Interviewer: The target is a bacterial antibiotic biosynthesis monooxygenase, or possibly one domain of it, and the binder is a 69-residue miniprotein.

Target sequence: MIVRTWIGRAPQENADAYVSFLEGKVFKDIRDINGYHGAYVLRRLINGNNDVEFLVITFWKSMEAIHKFAGDDPTVAIVEDEARALLSTFDEHVKHYDVLYSPGSIKK

Starting binder: MSSDDDDDGRYVTIDPDDDDAEVYVENGAGELPFSPEEFVRAMLEALANGADFEEAAVRAVAELFRRLS

Predicted structure:
């Protein structure tokens, strides 16, 4: 099991539009990829409630599955121009965490 | 009570008394061995102990998988 994490931040007035973009575009494109196991999107108010921070966590069977979503360099974040127009800051690179070192680690 | 209204599809409220945080659940795989509520609880504990948002999420996943061993 591989965990892929990304952080973006938007002004509060853009937060709902960004969620609509995730639901209407990003997750519709990803959900049928073989080896994709779901996502959690966390959001919270920051900067005195002026901004919203999004933490996007996706769960994957393998790096092969991630390549189907992210292309040749899976560490480069995919941030569409529409998303860039809504976000104030975002990670240019994503992190991958391999769950092999946990007790009872998942081999499949 | 755990009802279909709280978890029906794509959104799970982290805490009804905490409007600052929310979890969206994409049900693409449904193969995770822990609930979104378990994940949120573990994440909130890590945040309370000084983890940043991303670190707290990674710790929550690691802790929940550790419990399965």
């Amino acid at each position: 099991m591989i965990v892929r994490t990304w952080i973006g931040r938007a002004p509060q007035e853009n937060a709902d539009a960004y969620v609509s973009f995730l639901e209407g575009k990003v997750f519709k494109d990803i959900r049928d990829i073989n080896g994709y196991h779901g996502a959690y999107v966390l959001r919270r108010l920051i900067n005195g409630n002026n901004d919203v921070e999004f933490l996007v966590i996706t769960f994957w069977k393998s790096m092969e599955a991630i390549h189907k979503f992210a292309g040749d360099d899976p560490t480069v974040a995919i941030v569409e121009d529409e998303a860039r127009a809504l976000l104030s800051t975002f990670d240019e690179h994503v992190k991958h965490y391999d769950v092999l070192y946990s007790p009872g680690s998942i081999k499949k | 009570m755990s009802s279909d209204d709280d978890d029906d599809g794509r959104y799970v409220t982290i805490d009804p008394d905490d409007d600052d945080a929310e979890v969206y659940v994409e049900n693409g795989a449904g193969e995770l061995p822990f609930s979104p509520e378990e994940f949120v609880r573990a994440m909130l504990e890590a945040l309370a102990n000084g983890a940043d948002f991303e670190e707290a999420a990674v710790r929550a996943v690691a802790e929940l998988f550790r419990r399965l061993s």

What is the site like?

Designer: It is mostly a sheet. The binder's second strand pairs with target residues A39 to R43, while its helices cover the sheet's face around target Y40, L42 and F59. The structures are modeled, so every binding effect is a prediction, not a measurement.

Interviewer: Compare the A57K candidate with the starting design. Which binds more tightly?

Designer: The starting design, by a wide predicted margin. Binder A57, in the second helix, just grazes target L55 and I57. With lysine, no reliable pose emerges, probably because a long, charged chain fits poorly against that hydrophobic patch.

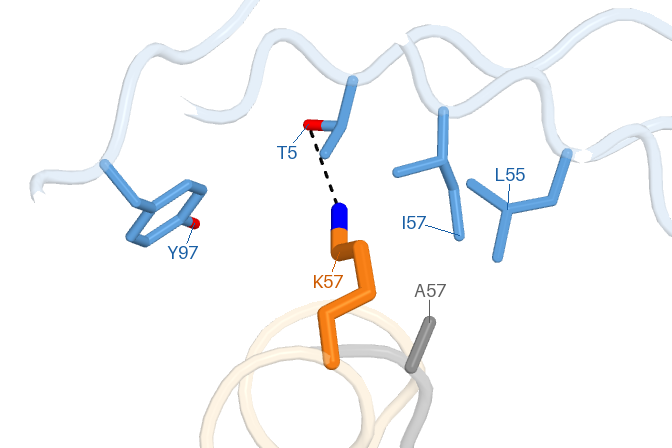
A57K near target T5, L55, I57 and Y97, with the old side chain gray, the new one orange and the target's residues blue. Throughout, dashed lines are the polar contacts of just the one model drawn; some don't hold up in repeat predictions, and the text doesn't count them.

Interviewer: What's the binding outcome of V61I?

Designer: A predicted improvement, so it becomes the working design. Valine in this helix contacts target V3 and F59. Isoleucine keeps both and reaches target I57, its extra carbon apparently filling hydrophobic space.

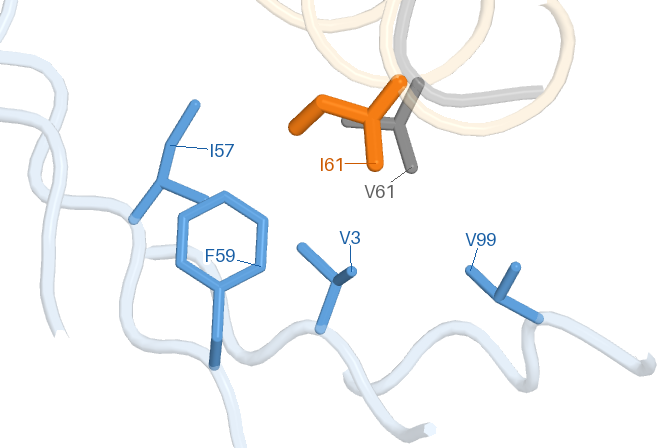
V61I beside target V3, I57, F59 and V99.

Interviewer: Does E22D make a weaker or stronger partner?

Designer: Stronger, the prediction says, and it is kept. Both strand residues make a backbone hydrogen bond with target R43. Aspartate also forms a salt bridge there, which glutamate makes in the starting model but not after V61I. The shorter chain may position its charge better.

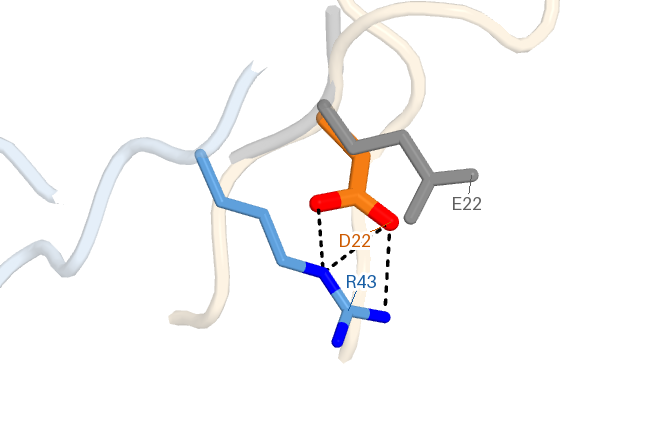
E22D beside target R43.

Interviewer: Which is tighter, F39L + F53Y + F65L + L68D or the working design?

Designer: The working design, as modeled. In the binder's helices, L39 loses target L42, as does Y53, and L65 loses target F59 and Y101. Position 68 has no lasting contact either way. Thinner hydrophobic coverage is a plausible cause, though no substitution is isolated.

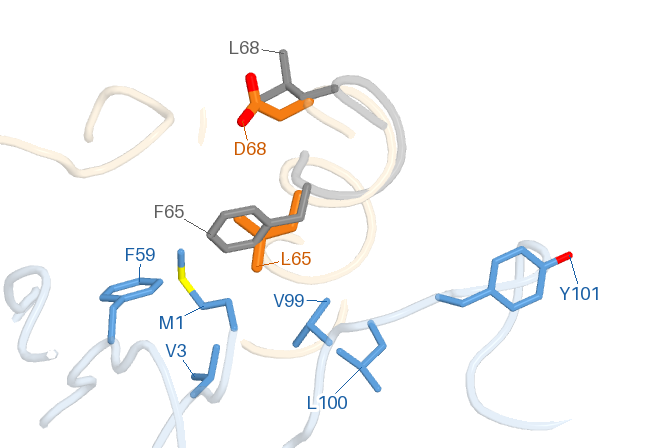
F65L + L68D with target M1, V3, F59, V99, L100 and Y101.

Interviewer: What comes of D20P + E26F + E31R + P36A?

Designer: A computed gain, and all four carry forward. On the strand, F26 gives up glutamate's salt bridge to target R31 and hydrogen bond to target Y36, but lies against target E23, F27 and V41, a surface that plausibly suits a ring. Loop residue P20 loses its hold on target L45, while binder positions 31 and 36 have little contact before or after. The credit belongs to the set.

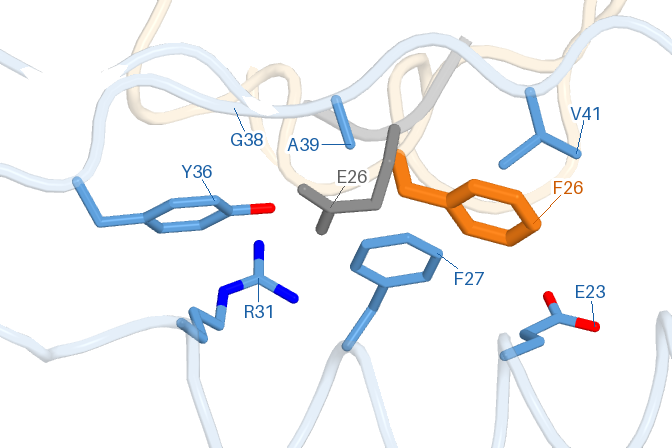
E26F among target E23, F27, R31, Y36, G38, A39 and V41.

Interviewer: Is N27V weaker or stronger?

Designer: Much weaker, by prediction. This loop asparagine hydrogen-bonds to target Y36 and the backbone of target F27. Valine's side chain can do neither and only brushes the surface, which likely explains the drop.

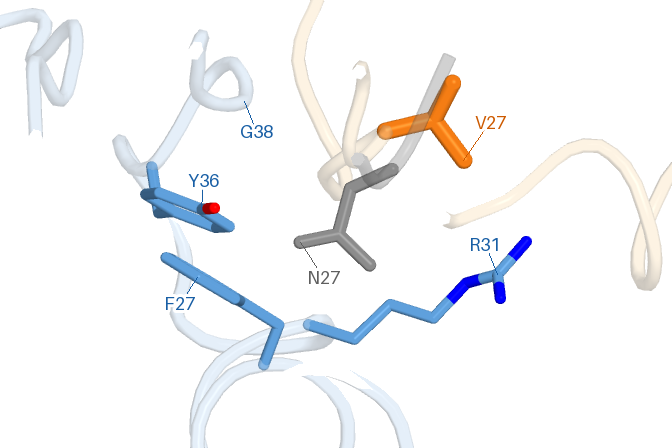
N27V near target F27, R31, Y36 and G38.

Interviewer: How does Y24D + N27L compare with the working design?

Designer: Its predicted binding is far poorer. Binder Y24 rests on target V19 and R43 and pairs with target V41. Aspartate instead pairs and forms a salt bridge with target R43, while L27 trades asparagine's hydrogen bonds for contact with target Y40. The pose moves, and the strand seems to slip out of register.

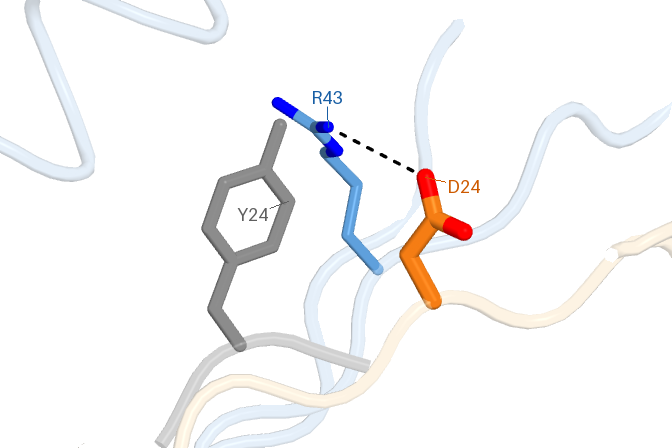
Y24D beside target R43, with the old binder overlaid on the new pose.

Interviewer: What's the outcome of A21I + F65Y?

Designer: A predicted improvement, and both join the working design. Strand position 21 stays only lightly in touch with the target, and helical Y65 keeps target M1 and V99 but loses F59. Those contacts don't explain the gain. Elsewhere, binder A29 gains a backbone bond to target R31, while binder N27 loosens its grip.

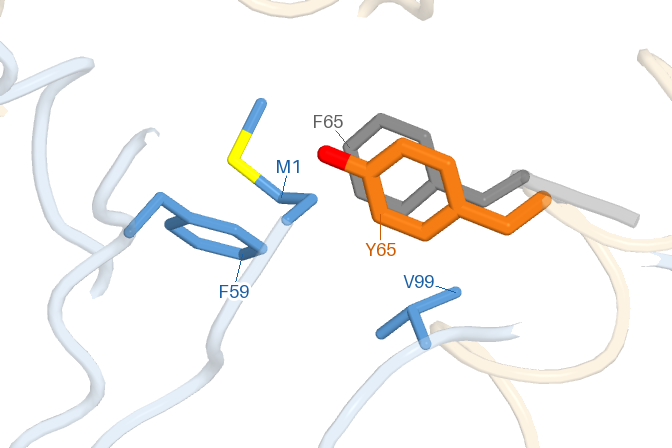
F65Y near target M1, F59 and V99.

Interviewer: Is D18G weaker or stronger?

Designer: Apparently neither; the predictions are about level, so the working design stands. Neither residue at this loop position makes steady contact with the target.

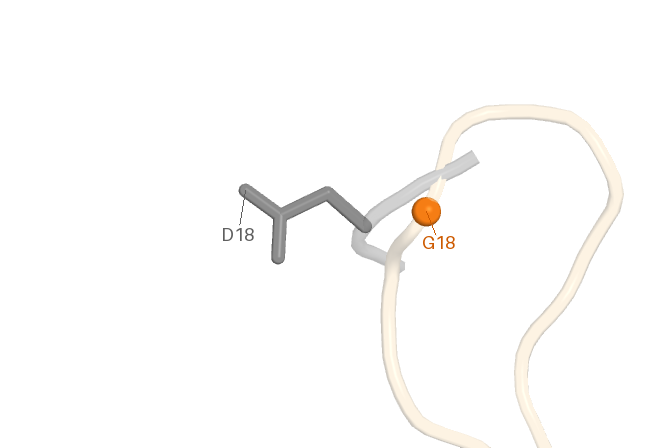
D18G, with no target residue close enough to draw.

Interviewer: Which binds more tightly, L32S + F53E or the working design?

Designer: The working design is predicted to, by far. Loop residue L32 covers target Y40 and F59, whereas serine offers only a hydrogen bond to Y40. Helical F53 spans target L42, R44, E53 and L55, whereas glutamate keeps only R44, with a salt bridge. The polar bonds seem poor compensation for the lost packing.

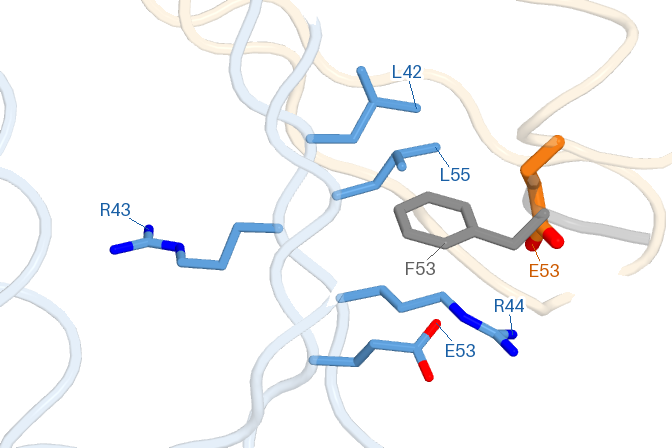
F53E near target L42, R43, R44, E53 and L55.

Interviewer: What does G28P do to binding?

Designer: It reduces it in the model. Both residues merely skim the target around R31 and G38, but neighboring binder A29 loses its backbone bonds to target R31 and Y36. Proline may deny this loop the shape it needs.

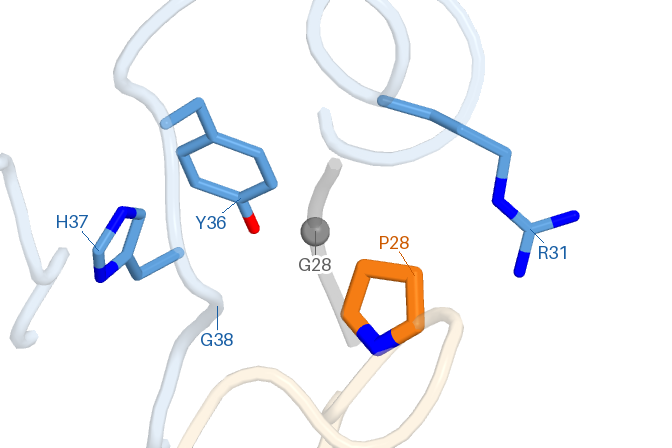
G28P near target R31, Y36, H37 and G38.

Interviewer: Is V25S a weaker or stronger partner?

Designer: Far weaker, the prediction suggests. Serine still touches target Y40, as valine does, so that contact alone doesn't explain it. Valine favors strands and buries more surface, and losing that may unsettle the neighbors: binder F26 loses packing with target A39, and binder A29 its bond to target R31.

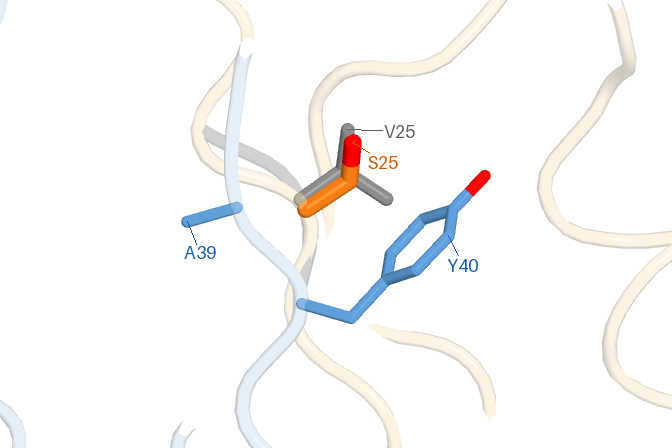
V25S beside target A39 and Y40.

Interviewer: How does D5Q + V23F + N27H + V58W compare?

Designer: It falls far behind in predicted binding. Strand residue F23 adds target Y40 to L42, and helical W58 adds target V3 and T5 to Y97. But Q5 loses a hydrogen bond to target R31, H27 stays marginal, and binder A29 and G30 lose backbone bonds. The larger rings may crowd the interface, though the cause can't be separated.

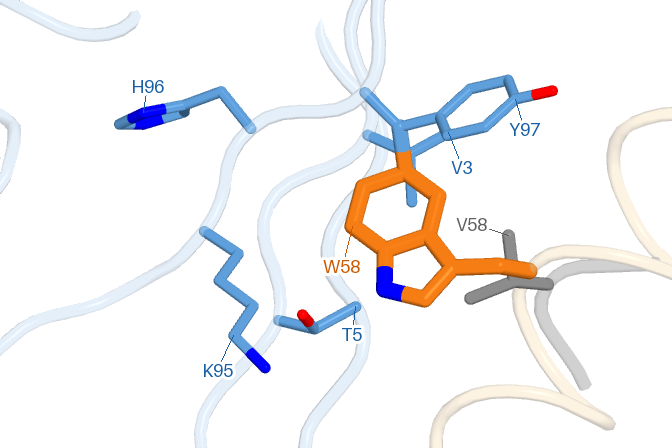
V58W near target V3, T5, K95, H96 and Y97.

Interviewer: What's the outcome of N27V + G28P?

Designer: A predicted reduction. Binder V27 settles on target G38 and Y40, where asparagine now has little contact, and P28 remains peripheral. As with G28P alone, binder A29 loses its backbone bonds, which again suggests a distorted loop.

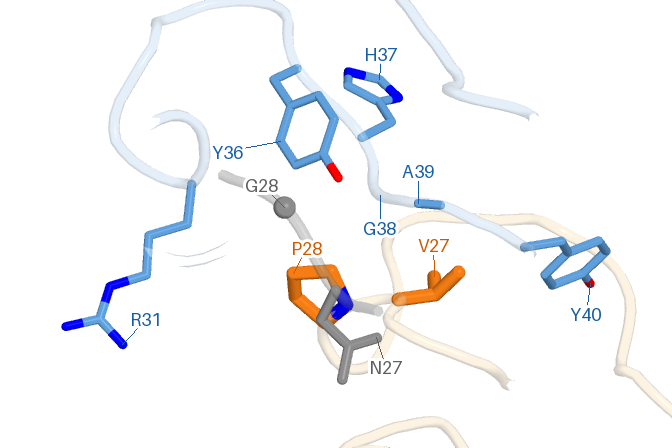
N27V + G28P with target R31, Y36, H37, G38, A39 and Y40.

Interviewer: Is G9R + F26L weaker or stronger?

Designer: Much weaker, as computed. Loop residue R9 gains a salt bridge to target E23, which glycine scarcely touches. L26 keeps most of phenylalanine's contacts but loses packing with target A39, and binder A29's backbone bonds disappear. Either substitution could be responsible.

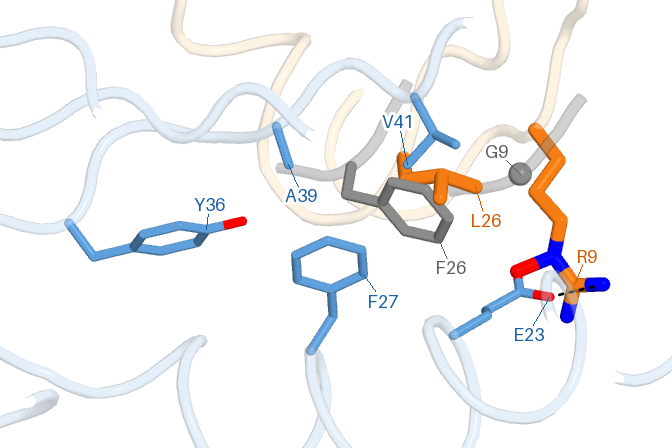
G9R + F26L near target E23, F27, Y36, A39 and V41.

Interviewer: Which is tighter, S3D or the working design?

Designer: The working design, by prediction. Neither residue, near the binder's N-terminus, holds on to the target, so contacts don't explain the loss.

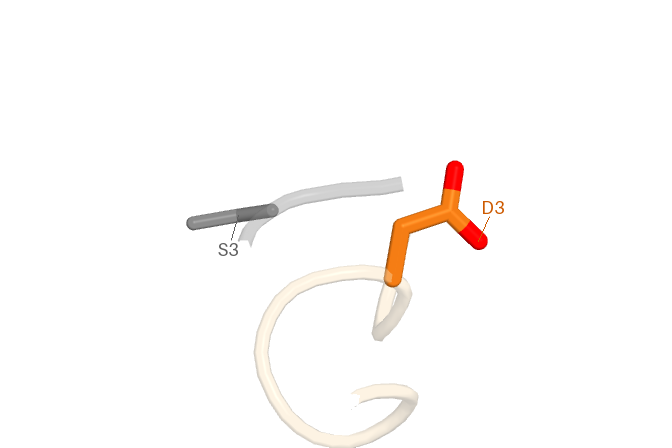
S3D, with the old binder overlaid on the new pose and no target residue close enough to draw.

Interviewer: What comes of D5I + D22S?

Designer: A modeled reduction. Loop residue I5 loses the hydrogen bond to target R31. Strand residue S22 keeps its backbone bond with target R43 but no longer rests against it. Removing acids near two target arginines may be the cost, though neither is tested alone.

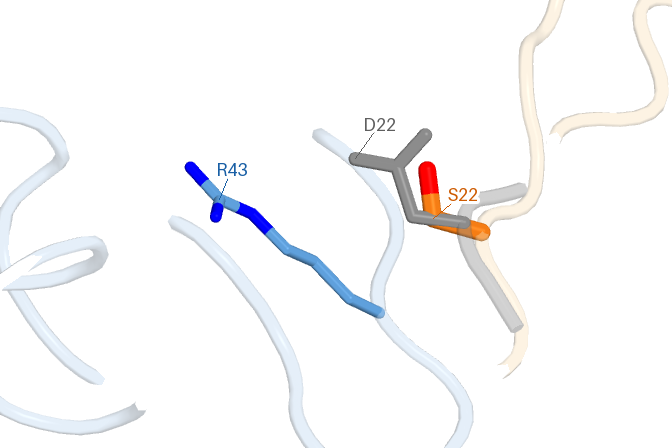
D22S beside target R43.

Interviewer: Which design comes out best overall?

Designer: The one carrying D20P + A21I + E22D + E26F + E31R + P36A + V61I + F65Y. It is predicted to bind far better than the start, with a confidently modeled interface.

Final binder: MSSDDDDDGRYVTIDPDDDPIDVYVFNGAGRLPFSAEEFVRAMLEALANGADFEEAAVRAIAELYRRLS

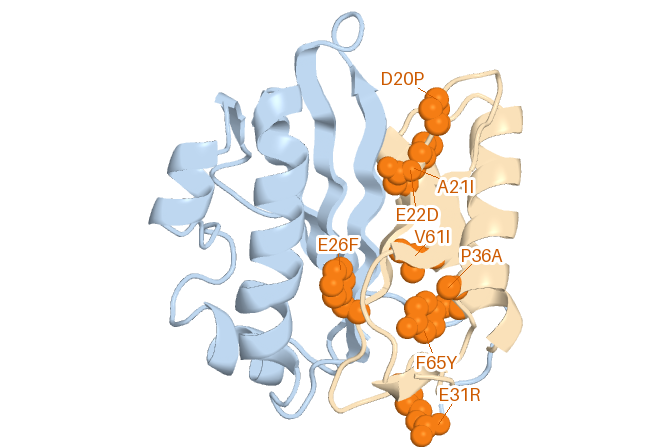
The final complex, with the target pale blue, the binder pale orange and the side chains that differ from the start as orange spheres.

Interviewer: So what does this target want from a binder?

Designer: The predictions favor a strand whose positions 22, 24 and 26 pair with target R43, V41 and A39. That strand does best with aspartate at 22, aromatics at 24 and 26, and valine at 25 over target Y40. The following loop favors N27 and G28, with A29 and G30 making backbone bonds to the target.

Across the sheet, the models favor hydrophobic cover: binder L32, F34 and F39 on target Y40, binder F53 on target L42 and L55, and binder I61 on target V3, I57 and F59. At the edges, binder E54 meets target K95, and binder D5 and D8 meet target R31.

They disfavor lysine at binder position 57, proline at 28 and serine at 25. Candidates that trade hydrophobic anchors for polar groups also fare poorly, even when they gain a salt bridge.